# Substitutions in a minibinder against an RCK C-terminal domain-containing protein

The target is an RCK C-terminal domain-containing protein from Actinomycetes.

Target sequence: MLPADCGPHAMQVADRRYRWYMNVEVTPLPGIGTRKDFVLSSGRRVGVVTHRDGHTDLIVSKADDPDACAASLPLTTEEAAALSNLLGAPQLVAQLEEEHRDLPGIRTKQLYIKDGSRYDGQTLGDTGMRTRTGVSIVAVMRAGQVSPSPNPDFTFTGGDLLVAVGTPDGLAAAAKILANG

Starting binder sequence: MPFPLFSEESAERHSAAFRRFLRENGVALPDGEPAWVTPFERDIHLRVFRVIARQLVEQNGETPELREILQ

The predicted pose of the binder on its target:
Amino acid sequence: MLPADCGPHAMQVADRRYRWYMNVEVTPLPGIGTRKDFVLSSGRRVGVVTHRDGHTDLIVSKADDPDACAASLPLTTEEAAALSNLLGAPQLVAQLEEEHRDLPGIRTKQLYIKDGSRYDGQTLGDTGMRTRTGVSIVAVMRAGQVSPSPNPDFTFTGGDLLVAVGTPDGLAAAAKILANG
Amino acid sequence: MPFPLFSEESAERHSAAFRRFLRENGVALPDGEPAWVTPFERDIHLRVFRVIARQLVEQNGETPELREILQ
């Protein structure tokens, strides 16, 4: 099975009135799925093809021809979810660190719910996070989707990335809770 | 010592506006009242809403509804 092609039909979006580097173009691919892409500051086109069965191809154009495919990397649903969190979480954490800079002693950290770990399938409330550590879980990222301000009955799934705000000691304690219980 | 960005009066107004805007833009939020325990925790979470709202503006462009929320 060949990976989804970058397709010349959808690579022509460089000349519009939108924000130049951040305008995502969406192209239906009949019989296949949907391509979403944009042009990087380097001039390459990068994007994804999401197939009807849900799997994703990551596509990259040639450096000197944004209409020519240089690579197509198939990703399973789990791999795409993990990549989404890897790309998105540092940006969110950095912005929150900046936003909270005037709060002395408060840090923002990424914590994870590992597959099959103690809290996989359990709720935020089950961890006792606030009372045990003073840490506030301000967001959960799942497959690149952000769920801010989760309530105590929010149920974790393995692979969830938790954005946690608290003191360094509290954050260290929170990490231990998620690892051991 | 907390430095609240959102006063008690503005915090309620902004919380409602942020939650409405985020829901309308596909962000999953809990139903019902926020479970924040202290004014300090509330301020932290409102700052999170503000960050996410700014990201949506950068990605999707400004809308009239967003102008009202971010001032």
């Amino acid at each position: 099975m060949l990976p989804a092609d970058c397709g010349p039909h959808a690579m022509q979006v460089a000349d519009r009135r939108y924000r130049w580097y951040m305008n995502v173009e969406v192209t239906p691919l009949p019989g296949i799925g949907t391509r979403k892409d944009f042009v990087l500051s380097s001039g390459r086109r990068v994007g994804v093809v999401t197939h009807r069965d849900g799997h994703t191809d990551l596509i990259v154009s040639k450096a000197d021809d944004p209409d020519a495919c240089a690579a197509s990397l198939p990703l399973t649903t789990e791999e795409a979810a993990a990549l989404s969190n890897l790309l998105g979480a540092p940006q969110l954490v950095a912005q929150l660190e900046e936003e909270h800079r005037d709060l002395p002693g408060i840090r923002t950290k990424q914590l994870y719910i590992k597959d099959g770990s103690r809290y996989d399938g359990q709720t935020l409330g089950d961890t006792g996070m606030r009372t045990r550590t003073g840490v506030s879980i301000v967001a959960v990222m799942r497959a690149g989707q952000v769920s801010p301000s989760p309530n105590p009955d929010f149920t974790f799934t393995g692979g969830d990335l938790l954005v946690a705000v608290g003191t360094p000691d509290g954050l260290a304690a929170a990490a231990k809770i998620l690892a051991n219980g | 010592m907390p430095f609240p960005l959102f006063s008690e009066e503005s915090a309620e107004r902004h919380s409602a506006a942020f939650r409405r805007f985020l829901r309308e833009n596909g962000v999953a939020l809990p139903d019902g009242e926020p479970a924040w325990v202290t004014p300090f925790e509330r301020d932290i979470h409102l700052r999170v809403f503000r960050v996410i709202a700014r990201q949506l503006v950068e990605q999707n462009g400004e809308t009239p509804e967003l102008r009202e929320i971010l001032q």

Every complex described here is a computed model, and every binding outcome is predicted from those models rather than measured.

## Round 1

Binder I44, in the second helix, rests against target V165, while M1 has no regular partner. What does M1R/I44L do?

Result: Predicted binding is essentially unchanged, and the starting design remains the current lead. L44 reaches target H100 as well as V165, R1 grazes target D102, and binder E41 loses its hydrogen bond to target S136. Position 44 seems to accept either of these similar hydrophobic side chains.

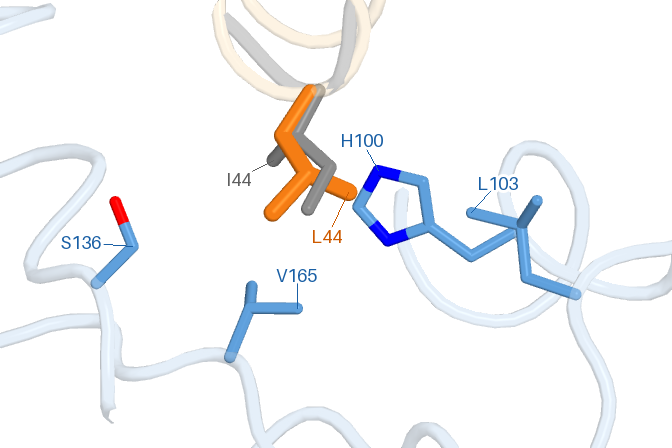
I44L, with the old side chain in gray, the new one in orange, and target H100, L103, S136 and V165 in blue. In every panel, a dashed line is a polar contact in that particular model; a bond that most other predictions lack is treated as absent in the text.

## Round 2

Binder loop residue L29 lies against target P148. On the second helix, V51 meets target Q95, L96 and E99, and R54 forms a salt bridge with that glutamate. How does L29W/V51F/R54M fare?

Result: Predicted affinity decreases sharply, and the binder cannot be placed reliably. The two large rings may crowd sites suited to smaller side chains, though their effects cannot be separated from the lost charge.

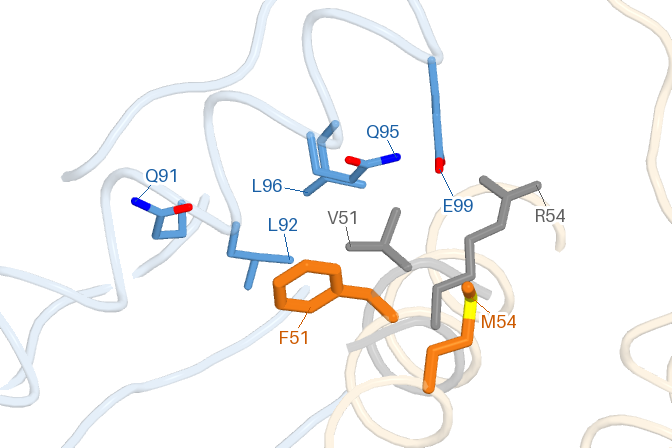
V51F and R54M with target Q91, L92, Q95, L96 and E99.

## Round 3

Binder E41 makes a salt bridge with target R130 and a hydrogen bond to target S136. Farther along the same helix, I52 touches target P148. What follows from E41P/I52L?

Result: The pair is predicted to be severely damaging, leaving no convincing binding arrangement. Proline is the likelier culprit, since it removes the negative charge and restricts the backbone, but the change of shape at 52 could contribute.

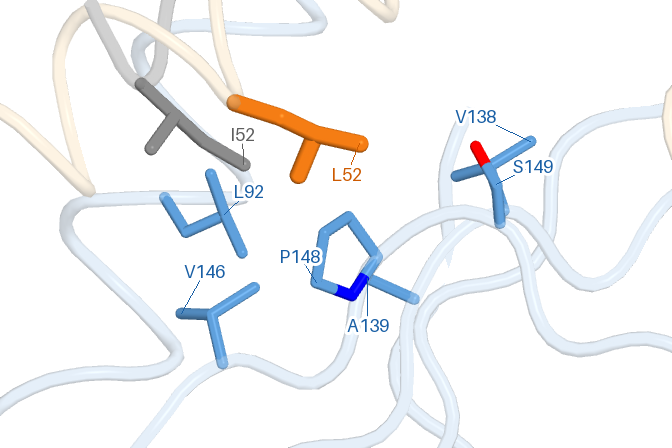
I52L among target L92, V138, A139, V146, P148 and S149.

## Round 4

Binder R47, midway along the second helix, lies across target E99, H100 and L103, hydrogen-bonds to the E99 backbone and pairs with target D102. Target E99 also pairs with binder R54 and is brushed by binder L5. What happens with L5Y/R47I/R54V?

Result: Predicted binding is greatly reduced, and no dependable pose emerges. Short hydrophobic side chains lack arginine's reach and charge, which probably leaves this acidic stretch of the target poorly matched.

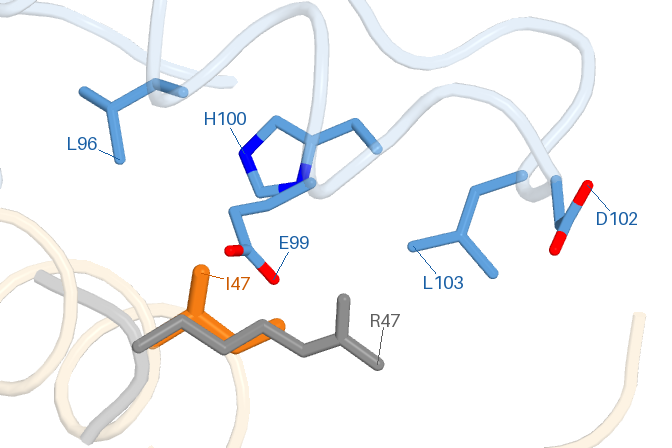
R47I with target L96, E99, H100, D102 and L103.

## Round 5

Binder E41 and R47 face opposite charges on target R130 and D102, respectively. What should we expect of E41R/R47P?

Result: The modelled interface deteriorates drastically, and the binder's position becomes uncertain. An arginine at 41 would plausibly repel target R130, while proline at 47 removes a salt bridge and may distort the helix.

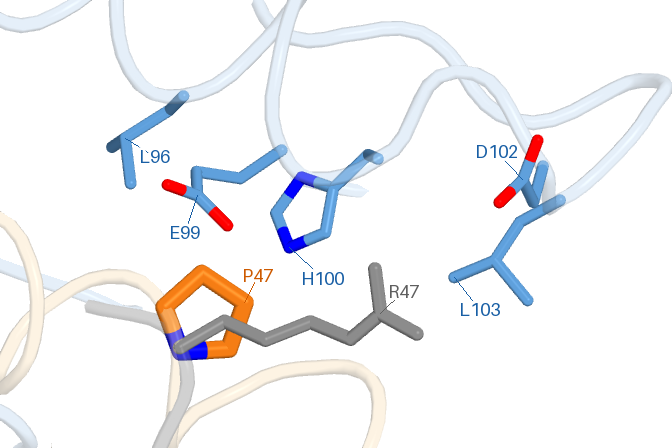
R47P beside target L96, E99, H100, D102 and L103.

## Round 6

Binder V48 sits against the hydrophobic target residues L96 and V138. V57, later in that helix, makes no lasting contact. Where does V48A/V57A take the design?

Result: Predicted binding is improved, and this design becomes the current lead, carrying both substitutions forward. A48 retains only target V138. Binder E41 now nestles against target R130 and binder H45 against target S136, although both lose hydrogen bonds to that serine. A smaller residue at 48 may let the helix settle more comfortably, and alanine favors helices more than valine does, so either substitution could help.

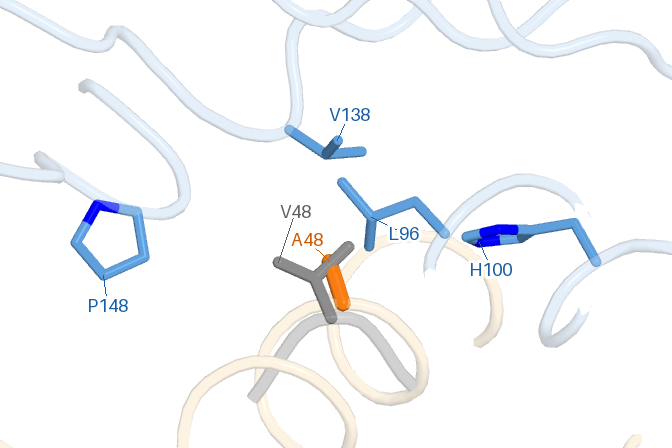
V48A with target L96, H100, V138 and P148.

## Round 7

In the current lead, loop residue A35 touches target P152, and R50 on the second helix forms a salt bridge with target E99. What is the effect of A35W/R50N?

Result: Predicted affinity decreases steeply. W35 spreads over target R130, N151 and P152 and hydrogen-bonds to the backbone of target P150, but N50 finds no steady partner. The added contacts may fail to repay the lost salt bridge, or the tryptophan may itself strain the loop.

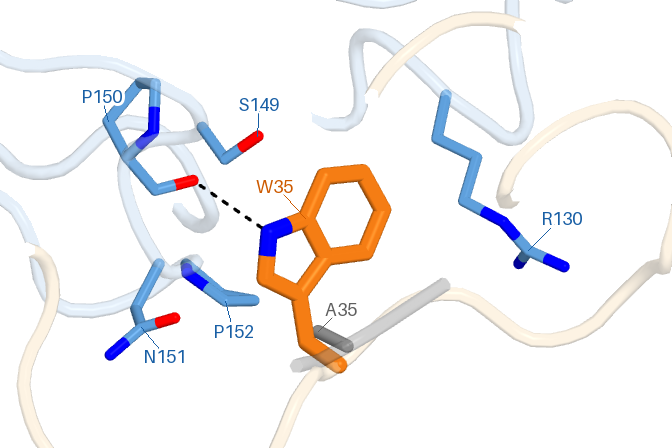
A35W with target R130, S149, P150, N151 and P152.

## Round 8

Binder S15, in the first helix, has no stable contact, loop residue A28 skims target S147 and P148, and binder A48 meets target V138. How does S15V/A28D/A48V compare?

Result: Predicted binding is reduced. V48 regains target L96, and the backbone of binder A35 hydrogen-bonds to target R130, but binder I44 and H45 lose their packing against target H100 and S136, respectively. This fits the idea that valine props the helix away, although the other two substitutions may share the blame.

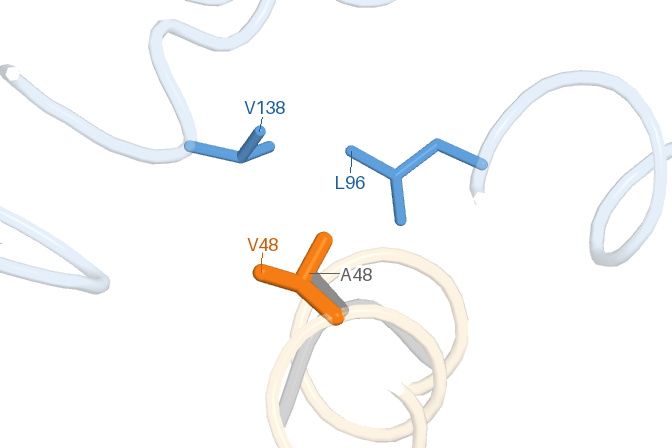
A48V beside target L96 and V138.

## Round 9

Binder L22, in the first helix, lightly contacts target P148, while binder E41 and A48 lean on target R130 and V138, respectively. What comes of L22D/E41D/A48L?

Result: The combination is predicted to be highly damaging, and the model offers no trustworthy placement. Leucine may be too bulky at 48. A shorter acid at 41 and a charge at the formerly hydrophobic position 22 are also plausible liabilities.

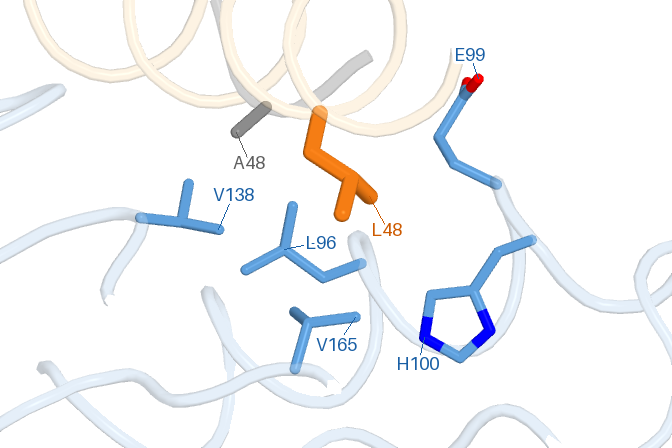
A48L among target L96, E99, H100, V138 and V165.

## Round 10

Late in the binder's second helix, R54 pairs with target E99, and E58 just reaches target Y21. What does R54P/E58L bring?

Result: The modelled interface deteriorates. Neither new residue holds a target contact, and the binder shifts. Its F18, Q55 and L56 pick up target S149, V146 and P148, respectively, while its V27, L29 and F49 leave P148. Proline cannot donate a backbone hydrogen bond, so a disturbed helix may underlie the rearrangement.

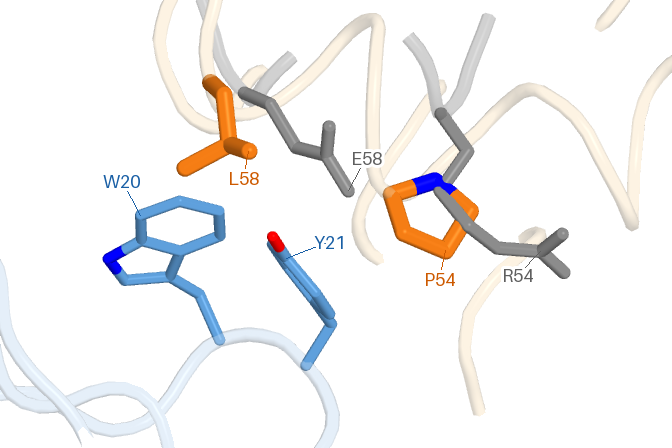
R54P and E58L, shown with target W20 and Y21.

## Round 11

Binder V51 fits against target Q95, L96 and E99, whereas binder N60, farther along the helix, has no consistent partner. How does the design respond to V51A/N60Y?

Result: There is a large decrease in predicted affinity. A51 keeps target Q95 and L96 but loses E99, and Y60 meets target W20. New contacts appear elsewhere, yet binder V27, I44 and R47 each lose some packing. Valine may supply bulk needed against the target helix, though the tyrosine could also be pulling the binder out of place.

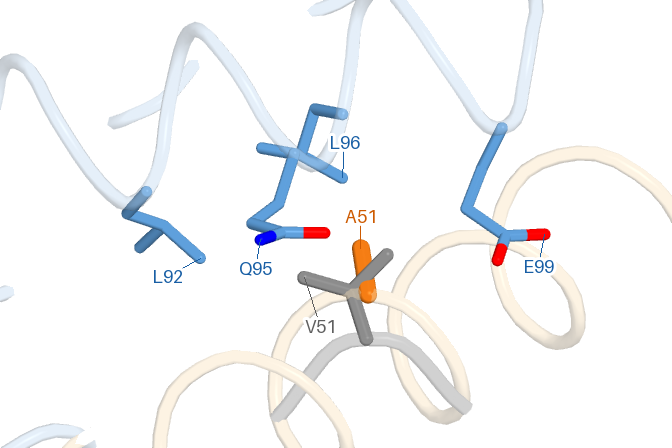
V51A with target L92, Q95, L96 and E99.

## Round 12

Binder R47 engages target E99, H100, D102 and L103. On the same helix, Q59 grazes target Y21, and binder N60 makes no steady contact. What about R47N/Q59V/N60I?

Result: Predicted binding is strongly reduced. N47 only brushes target E99 and H100, and neither V59 nor I60 engages the target. Despite gains elsewhere, binder F40 loses target L103, and binder V27 and L29 lose target P148. Asparagine, though polar, is short and uncharged, and probably cannot stand in for arginine here.

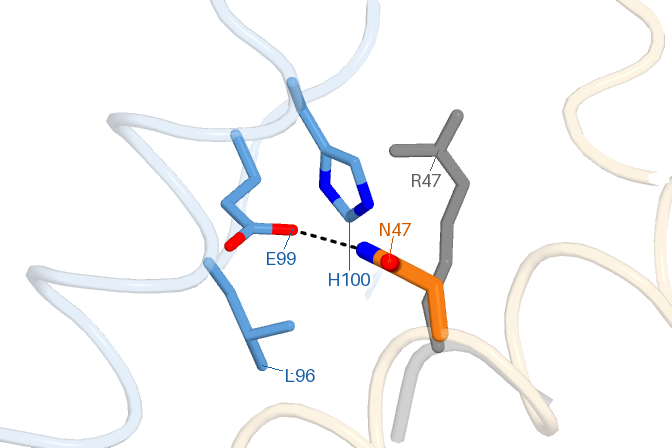
R47N beside target L96, E99 and H100.

## Round 13

Binder L29 in the loop and F49 in the second helix both touch target P148, and the phenylalanine also covers target S149. What does L29V/F49M do?

Result: The pair is predicted to be tolerated, and the current lead stays as it is. V29 still meets target P148, while M49 makes only faint contact with target S149. The aromatic ring at 49 therefore appears dispensable.

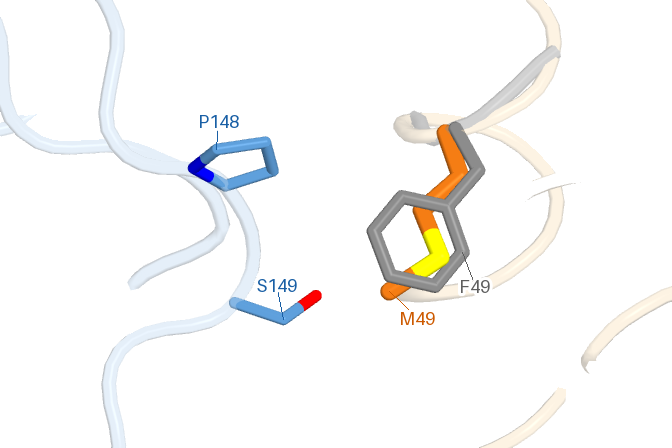
F49M with target P148 and S149.

## Round 14

Two binder loop residues make glancing contacts, A28 with target S147 and P148, and P34 with target N151. How does A28F/P34R turn out?

Result: The modelled interface deteriorates markedly. Neither new side chain finds a lasting partner, and binder L29 and I44 lose target P148 and H100, respectively. The faint original contacts do not explain so large an effect, though replacing the proline may alter the loop's shape.

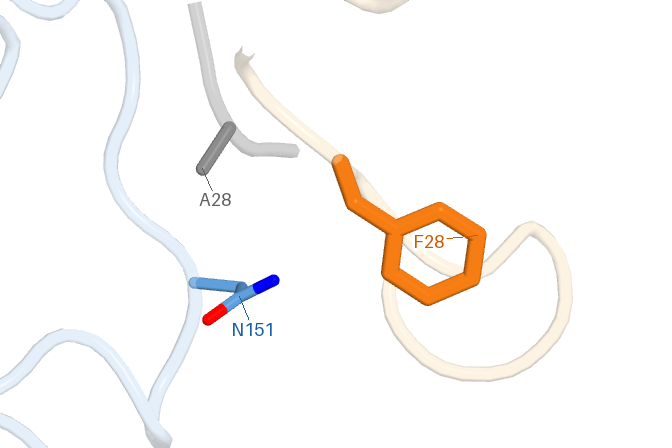
A28F, shown with target N151.

## Round 15

In the binder loop, V27 rests on target P148, and A28 skims target S147 and P148. Binder F49 covers target P148 and S149. What is the outcome of V27I/A28P/F49E?

Result: Predicted affinity increases, and all three substitutions enter the current lead. E49 hydrogen-bonds to target S149, I27 grazes target V146 and P148, and P28 has no regular partner. Binder F18 now meets target P148, and the backbone of binder D31 hydrogen-bonds to target N151. Meanwhile, binder L29 and P30 lose their packing, and R54 its salt bridge. Glutamate may suit the serine hydroxyl, and proline may steady the loop, but no single substitution can be credited.

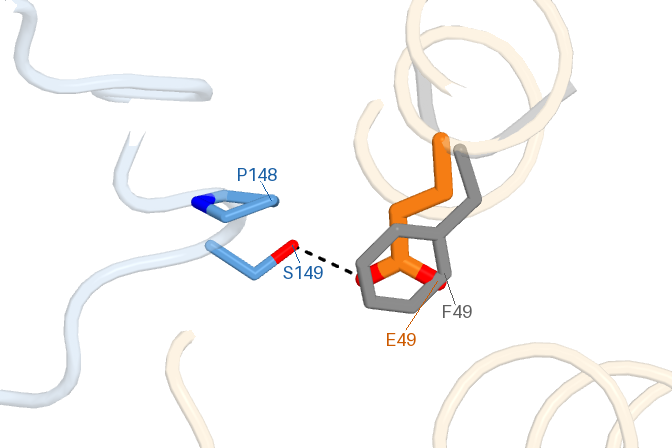
F49E with target P148 and S149.

## What the predictions favor

The best design is that of round 15. It carries V27I/A28P/V48A/F49E/V57A, its interface is modelled with confidence, and its predicted binding is greatly improved over the start.

Final binder sequence: MPFPLFSEESAERHSAAFRRFLRENGIPLPDGEPAWVTPFERDIHLRAERVIARQLAEQNGETPELREILQ

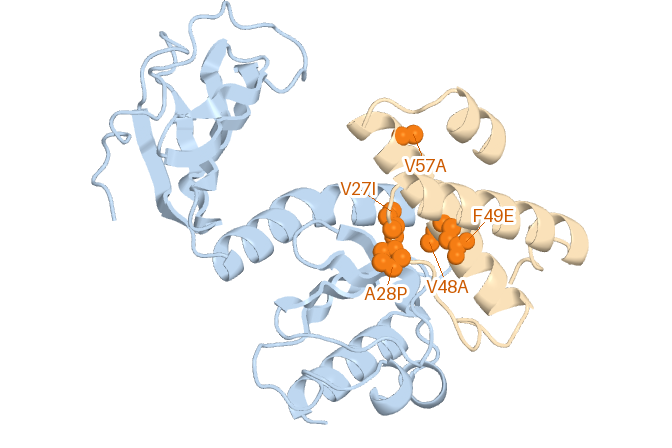
The final complex, with the target in pale blue, the binder in pale orange and the side chains that differ from the start as orange spheres.

The predictions favor a binder whose second helix carries most of the interface, with charged residues flanking a hydrophobic center. Binder E41 pairs with target R130, while binder R47 and R50 pair with target D102 and E99, respectively. Every round that replaces one of these three greatly reduces predicted binding, although always alongside other substitutions. The salt bridge from binder R54 appears expendable.

In the center, fit seems to matter more than bulk. The models favor isoleucine or leucine at 44 against target H100 and V165, a small alanine at 48 against target V138, and valine at 51 against target Q95, L96 and E99. Binder F40, H45 and I52 complete this face.

Near target P148 and S149, the favored arrangement has binder F18 and L22 against the proline and a hydrogen-bonding glutamate at 49 facing the serine. The predictions argue against prolines in the second helix, shortening or reversing its key charged residues, enlarging positions 48 and 51 or trimming 51, and adding bulky aromatics to the loop between the first two helices.